Engineer: This site mixes greasy helical surface with arginines and lysines, so a binder must cover hydrocarbon while accommodating positive charge. The target is an HTH hxlR-type domain-containing protein from Mesorhizobium, and the binder is a nanobody, each numbered sequentially along its chain.

Target: MINSTSDRSEDEDRVVHELFADKWTILVLQAIYRAESALRFNVLKRQLVGITQKTLTQSLRRLERNGLISRRLVDTAPPGVEYSVTDLGRSVRTLLNAIHHWTHDNADQITRAQHLFDQKQPKPSNGAW

Starting nanobody: DVQLVESGGGLVQPGGSLRLSCAASGDISRFDSMGWYRQAPGKQRELVATITSGGDTDYADSVKGRFTISRDNAKNTVYLQMNSLRPEDTAVYYCNALSLRLFRPFVDYWGQGTLVTVSS

Analyst: All the structures and effects here are computed, and none has been checked by experiment.

Engineer: What does L100T do in the nanobody's CDR3?

Analyst: Predicted affinity decreases sharply. Leu100 rests against the target's Leu48, whereas the threonine variant has no reliable binding mode. A shorter, more polar side chain probably covers that hydrophobic spot poorly.

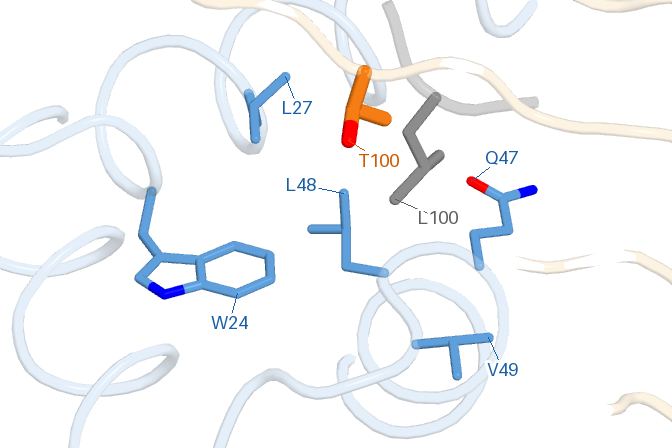
L100T near target Leu27 and Leu48, with the old side chain gray, the new one orange and target residues blue. Each close-up shows one of several predicted models, with close polar atoms joined by dashes; the text counts only contacts that most of the models share.

Engineer: And T52S, in CDR2?

Analyst: Predicted affinity increases, making this the current lead. Both residues touch the target's Val49, but binder Thr50 now also meets Val49 and hydrogen-bonds to the Arg46 backbone, while framework Leu47 reaches target Gln47. Binder Arg101 and Phe103 give up backbone bonds to Gln30, and Phe103 leaves Ile26. Removing a methyl may let CDR2 settle closer.

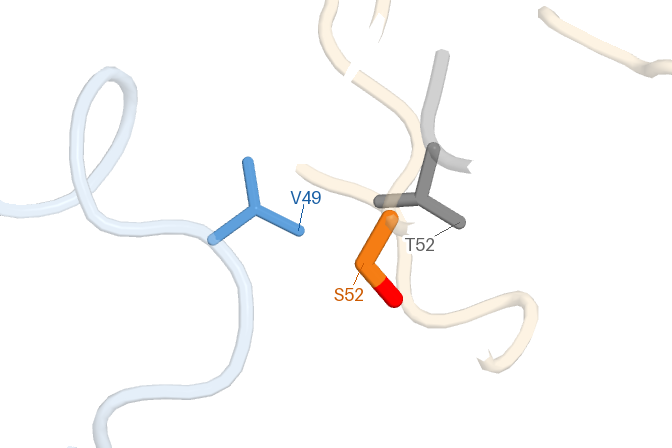
T52S beside target Val49.

Engineer: What about reversing a CDR3 charge with D108K?

Analyst: There is a large decrease in predicted affinity. Asp108 forms a salt bridge with the target's Arg34. Lysine would put like charges together there, and no dependable complex emerges.

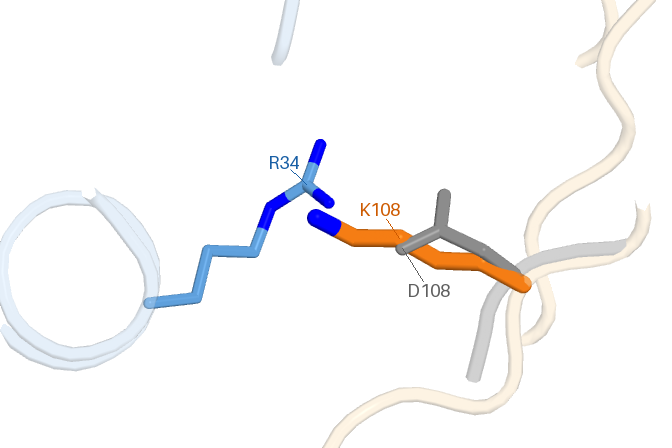
D108K near target Arg34, with the variant overlaid on the earlier pose.

Engineer: How does F106V fare, also in CDR3?

Analyst: Predicted affinity decreases steeply. The Phe106 ring lies among target Leu27, Gln30, Ala31, Arg34 and Leu48. Valine is presumably too small to span them, and the variant's placement becomes uncertain.

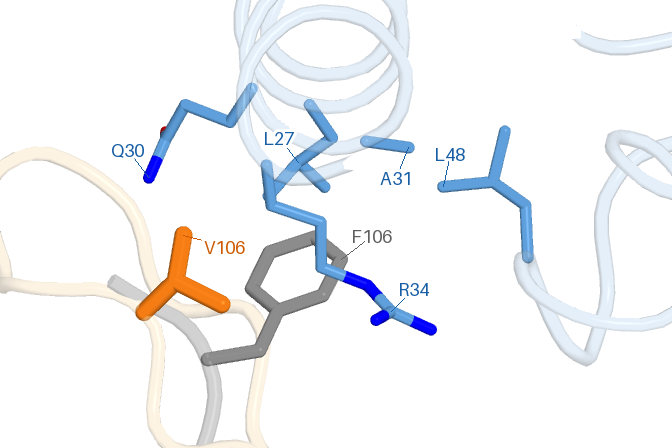
F106V amid target Leu27, Gln30, Ala31, Arg34 and Leu48.

Engineer: What happens with S33D in CDR1?

Analyst: It greatly decreases predicted affinity. Ser33 only grazes the target's Gln47 and Val49, yet aspartate leaves no convincing pose. Such light contact explains little, though burying a charge beside that hydrophobic loop could be costly.

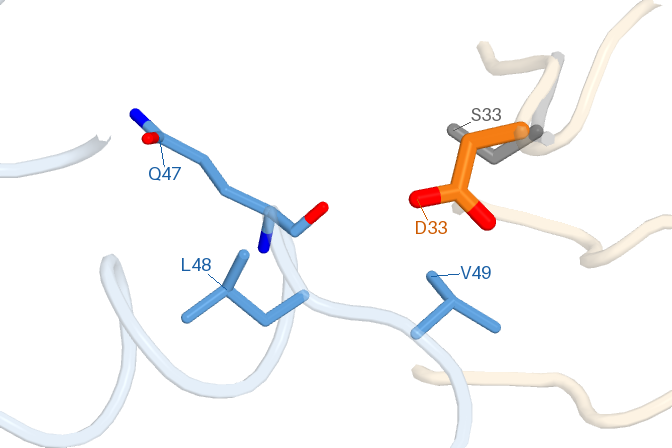
S33D near target Gln47, Leu48 and Val49, with the variant overlaid on the earlier pose.

Engineer: And I51P in CDR2?

Analyst: Predicted affinity decreases by a wide margin. Ile51 brushes the target's Val49, while proline makes no consistent contact. The Leu47 and Thr50 contacts gained with Ser52 disappear, and the earlier Arg101 and Phe103 contacts return. Proline may distort the strand that presents Thr50.

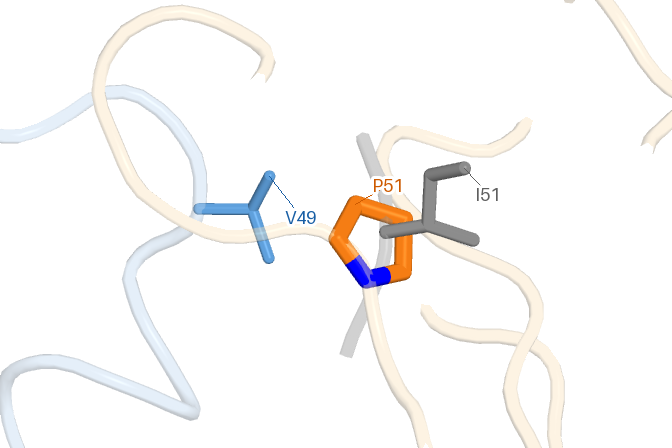
I51P near target Val49.

Engineer: What if CDR3 loses its proline, through P105I?

Analyst: A large decrease in predicted affinity follows. Pro105 skims the target's Gln30, and isoleucine instead leans on Arg93. Meanwhile binder Asp56 loses contact with Gly50, and Asp58 loses its salt bridge to Lys45. The proline may hold a loop shape that lets both CDRs engage together.

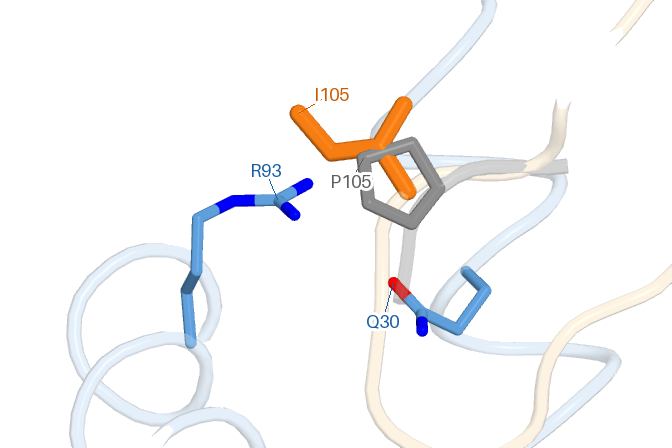
P105I with target Gln30 and Arg93.

Engineer: Next door, what does R104S do?

Analyst: It increases predicted affinity and joins Ser52 in the current lead. Like arginine, serine touches the target's His100 and bonds to Gln30 through the backbone. Elsewhere, framework Tyr37 gains a hydrogen bond to Arg34, Thr50 rests on Arg46, and Asp58 forms a salt bridge with Arg46. Shedding a bulky positive side chain may ease the approach to this basic surface.

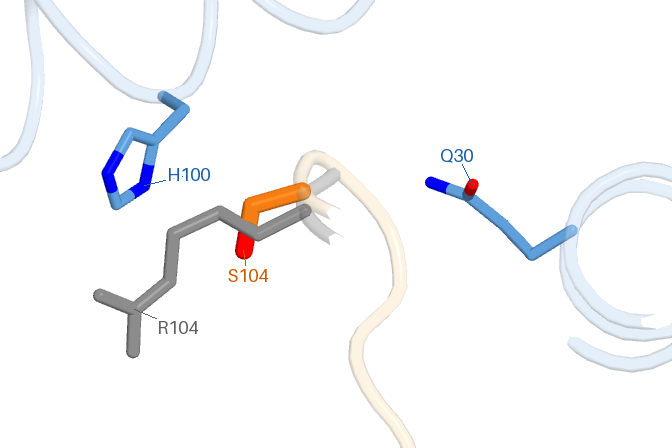
R104S beside target Gln30 and His100.

Engineer: How about L102G in the same loop?

Analyst: Predicted affinity decreases drastically. Leu102 covers target Lys23, Ile26 and Leu27, and its backbone bonds to Gln30. Glycine removes that hydrophobic cover and probably loosens the loop, leaving no well-defined pose.

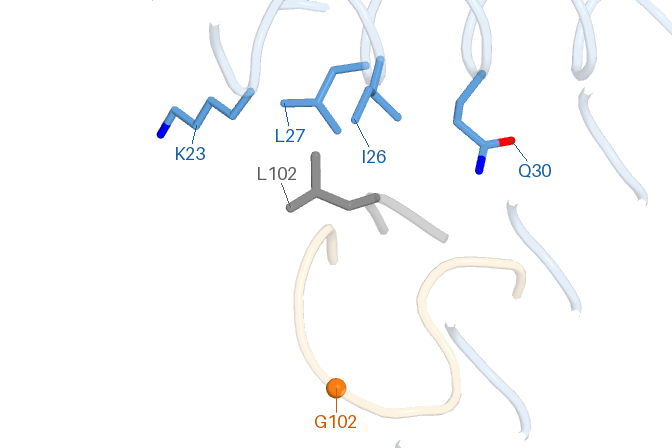
L102G near target Lys23, Ile26, Leu27 and Gln30, with the variant overlaid on the earlier pose.

Engineer: What does a different ring do, as in F106H?

Analyst: Here predicted affinity decreases heavily, and the complex cannot be placed with confidence. Histidine is smaller and more polar than phenylalanine, which likely suits the target's Leu27, Ala31 and Leu48 poorly.

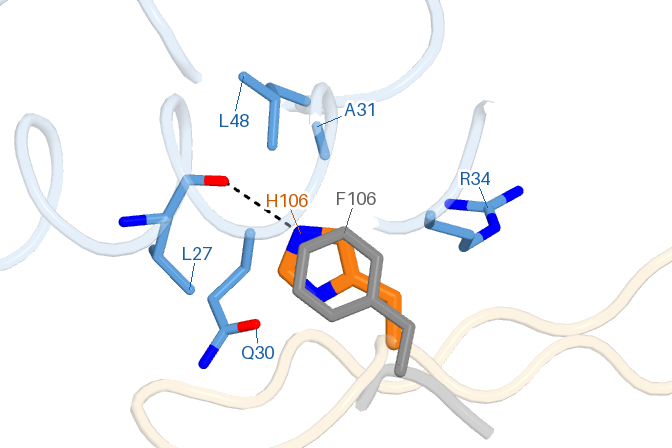
F106H amid target Leu27, Gln30, Ala31, Arg34 and Leu48.

Engineer: And N96Y, at the base of CDR3?

Analyst: The decrease in predicted affinity is large. Either residue makes only glancing contact with the target's Arg34. Binder Arg101 regains its backbone bond to Gln30, but Tyr37 loses its bond to Arg34, Leu47 leaves Gln47, and Thr50 loses its bond to Arg46. The bulky ring may shift how the nanobody sits.

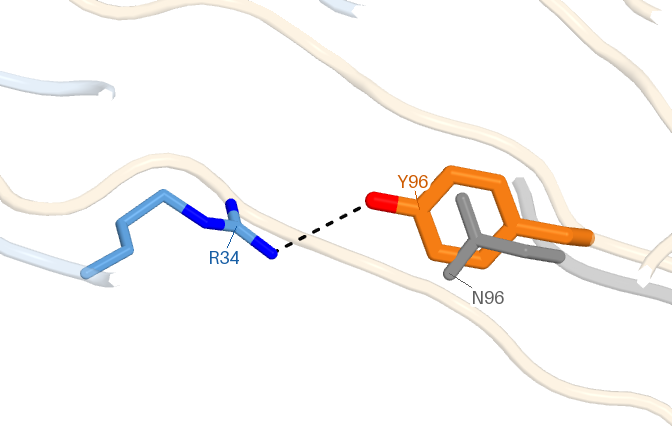
N96Y near target Arg34.

Engineer: Back in CDR2, what comes of S52R?

Analyst: Predicted affinity decreases substantially. Arginine still meets the target's Val49, but binder Thr50 no longer rests on Arg46, and the salt bridge from Asp58 to Lys45 breaks. Extra bulk and positive charge near Lys45 are plausible causes.

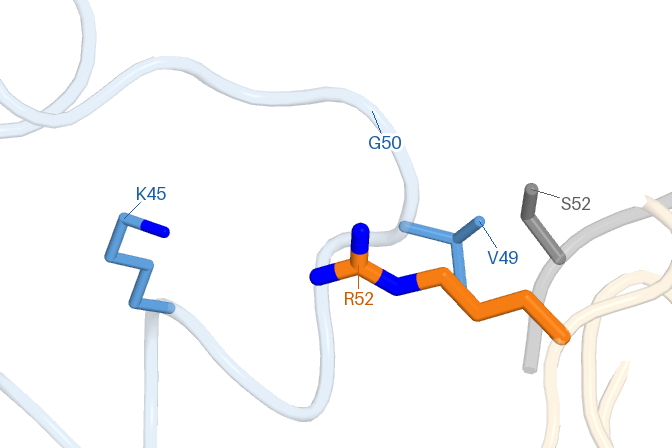
S52R with target Lys45, Val49 and Gly50.

Engineer: What about the neutral replacement D108N?

Analyst: That brings a steep decrease in predicted affinity, with no trustworthy pose. Asparagine has nearly the shape of aspartate but cannot form its salt bridge to the target's Arg34. Together with the lysine result, this suggests the negative charge itself matters.

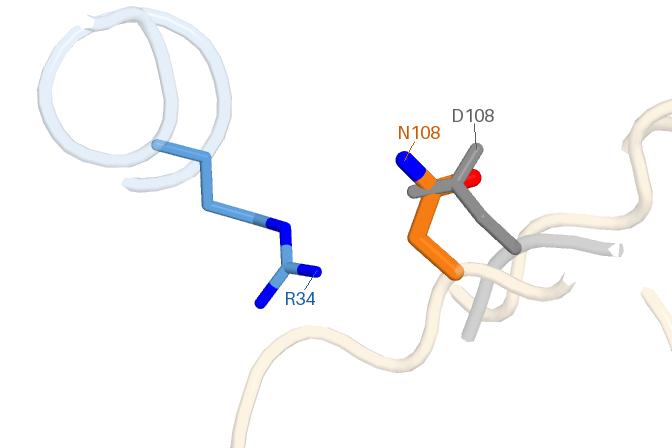
D108N near target Arg34.

Engineer: How does L98H behave in CDR3?

Analyst: Predicted affinity decreases severely. Leu98 lies against the target's Arg34, whereas the histidine variant finds no settled position. Leucine may suit the hydrocarbon stretch of that arginine better than a rigid, polar ring does.

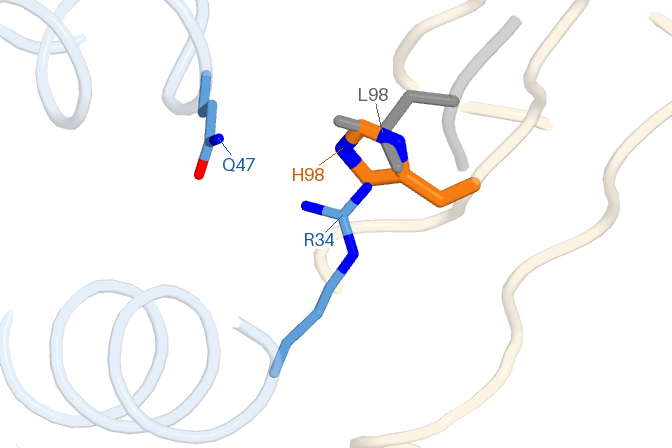
L98H near target Arg34 and Gln47.

Engineer: What if S52T restores the original threonine, with Ser104 in place?

Analyst: Predicted affinity decreases. Contact with the target's Val49 persists and binder Phe103 regains Ile26, but Leu47 leaves Gln47, and the hydrogen bonds from Tyr37 to Arg34 and Thr50 to Arg46 vanish. Serine thus comes out ahead in both backgrounds, consistent with limited room here.

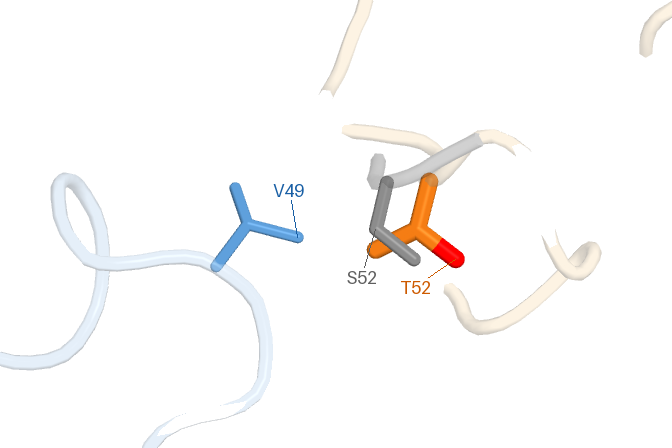
S52T beside target Val49.

Engineer: And a flexible hydrophobic side chain, with F106M?

Analyst: It produces a large decrease in predicted affinity. Methionine keeps target Leu27, Gln30, Ala31 and Arg34 but misses Leu48. Binder Tyr37 also loses its bond to Arg34, and Thr50 stops resting on Arg46. Considering valine and histidine too, this spot seems to need a broad, nonpolar ring.

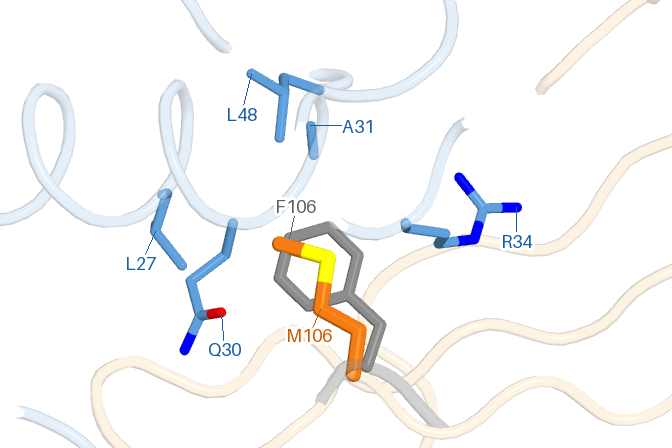
F106M amid target Leu27, Gln30, Ala31, Arg34 and Leu48.

Engineer: What does lengthening a CDR2 acid with D58E do?

Analyst: The mutation decreases predicted affinity. Asp58 forms salt bridges with the target's Lys45 and Arg46, while glutamate bridges only to Lys45, though it still touches Arg46. Binder Tyr37, Leu47 and Thr50 lose contacts too. With charge unchanged, the longer reach probably disturbs the fit.

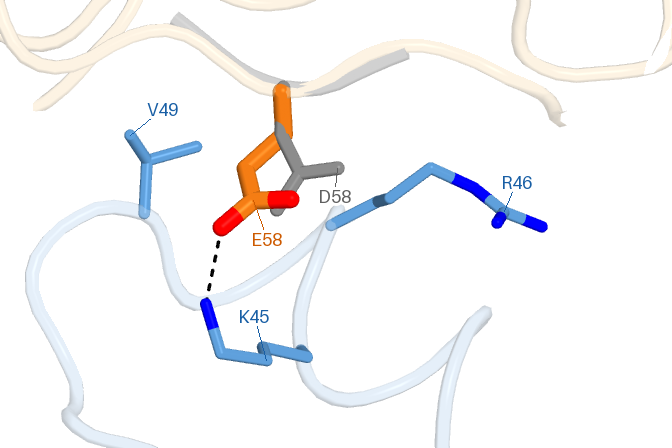
D58E with target Lys45, Arg46 and Val49.

Engineer: And T50A, also in CDR2?

Analyst: Predicted affinity stays about the same, so the current lead stands. Thr50 bonds to the target's Arg46 backbone and rests on Arg46 and Val49, which alanine only brushes. The Tyr37 bond to Arg34 and the Asp58 salt bridge to Arg46 also go. These contacts appear dispensable here, so they may have accompanied the earlier gains without causing them.

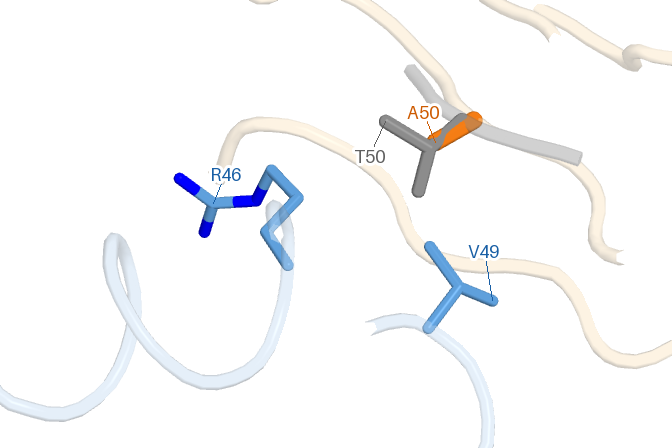
T50A near target Arg46 and Val49.

Engineer: Which design comes out best overall?

Analyst: The one carrying T52S/R104S. Its predicted affinity is far above the starting design's, although the modelled interface is only moderately certain.

Final nanobody: DVQLVESGGGLVQPGGSLRLSCAASGDISRFDSMGWYRQAPGKQRELVATISSGGDTDYADSVKGRFTISRDNAKNTVYLQMNSLRPEDTAVYYCNALSLRLFSPFVDYWGQGTLVTVSS

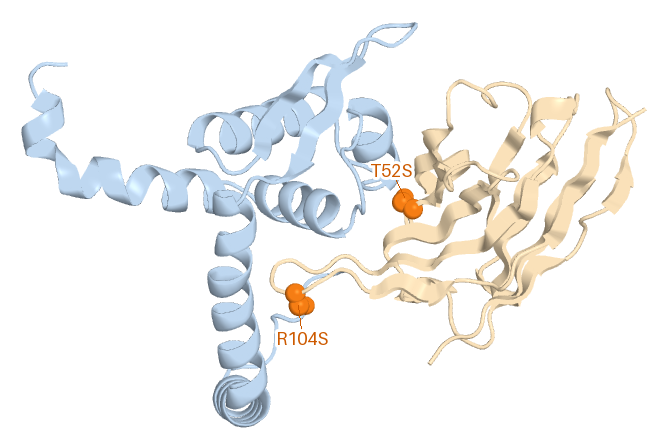
The whole final complex, with the target pale blue, the binder pale orange and side chains that differ from the start as orange spheres.

Engineer: So what does this target want from a binder?

Analyst: The predictions favor a hydrophobic CDR3 against the target's helices and neighboring loop: Leu100 on Leu27 and Leu48, Leu102 on Lys23, Ile26 and Leu27, Leu98 along Arg34, and the Phe106 ring reaching from Leu27 to Leu48. Binder Phe103 covers Phe20, Leu96, Ile99 and His100, though no variant tests it.

Around that core, they favor aspartates at binder position 108, facing Arg34, and at 58, facing Lys45 and Arg46. Serine is preferred at 52 and 104, while 50 accepts threonine or alanine. They disfavor smaller or more polar replacements in the hydrophobic core, losing the charge at 108, bulk at 52 or 96, aspartate at 33, proline at 51, and exchanging Pro105 for isoleucine.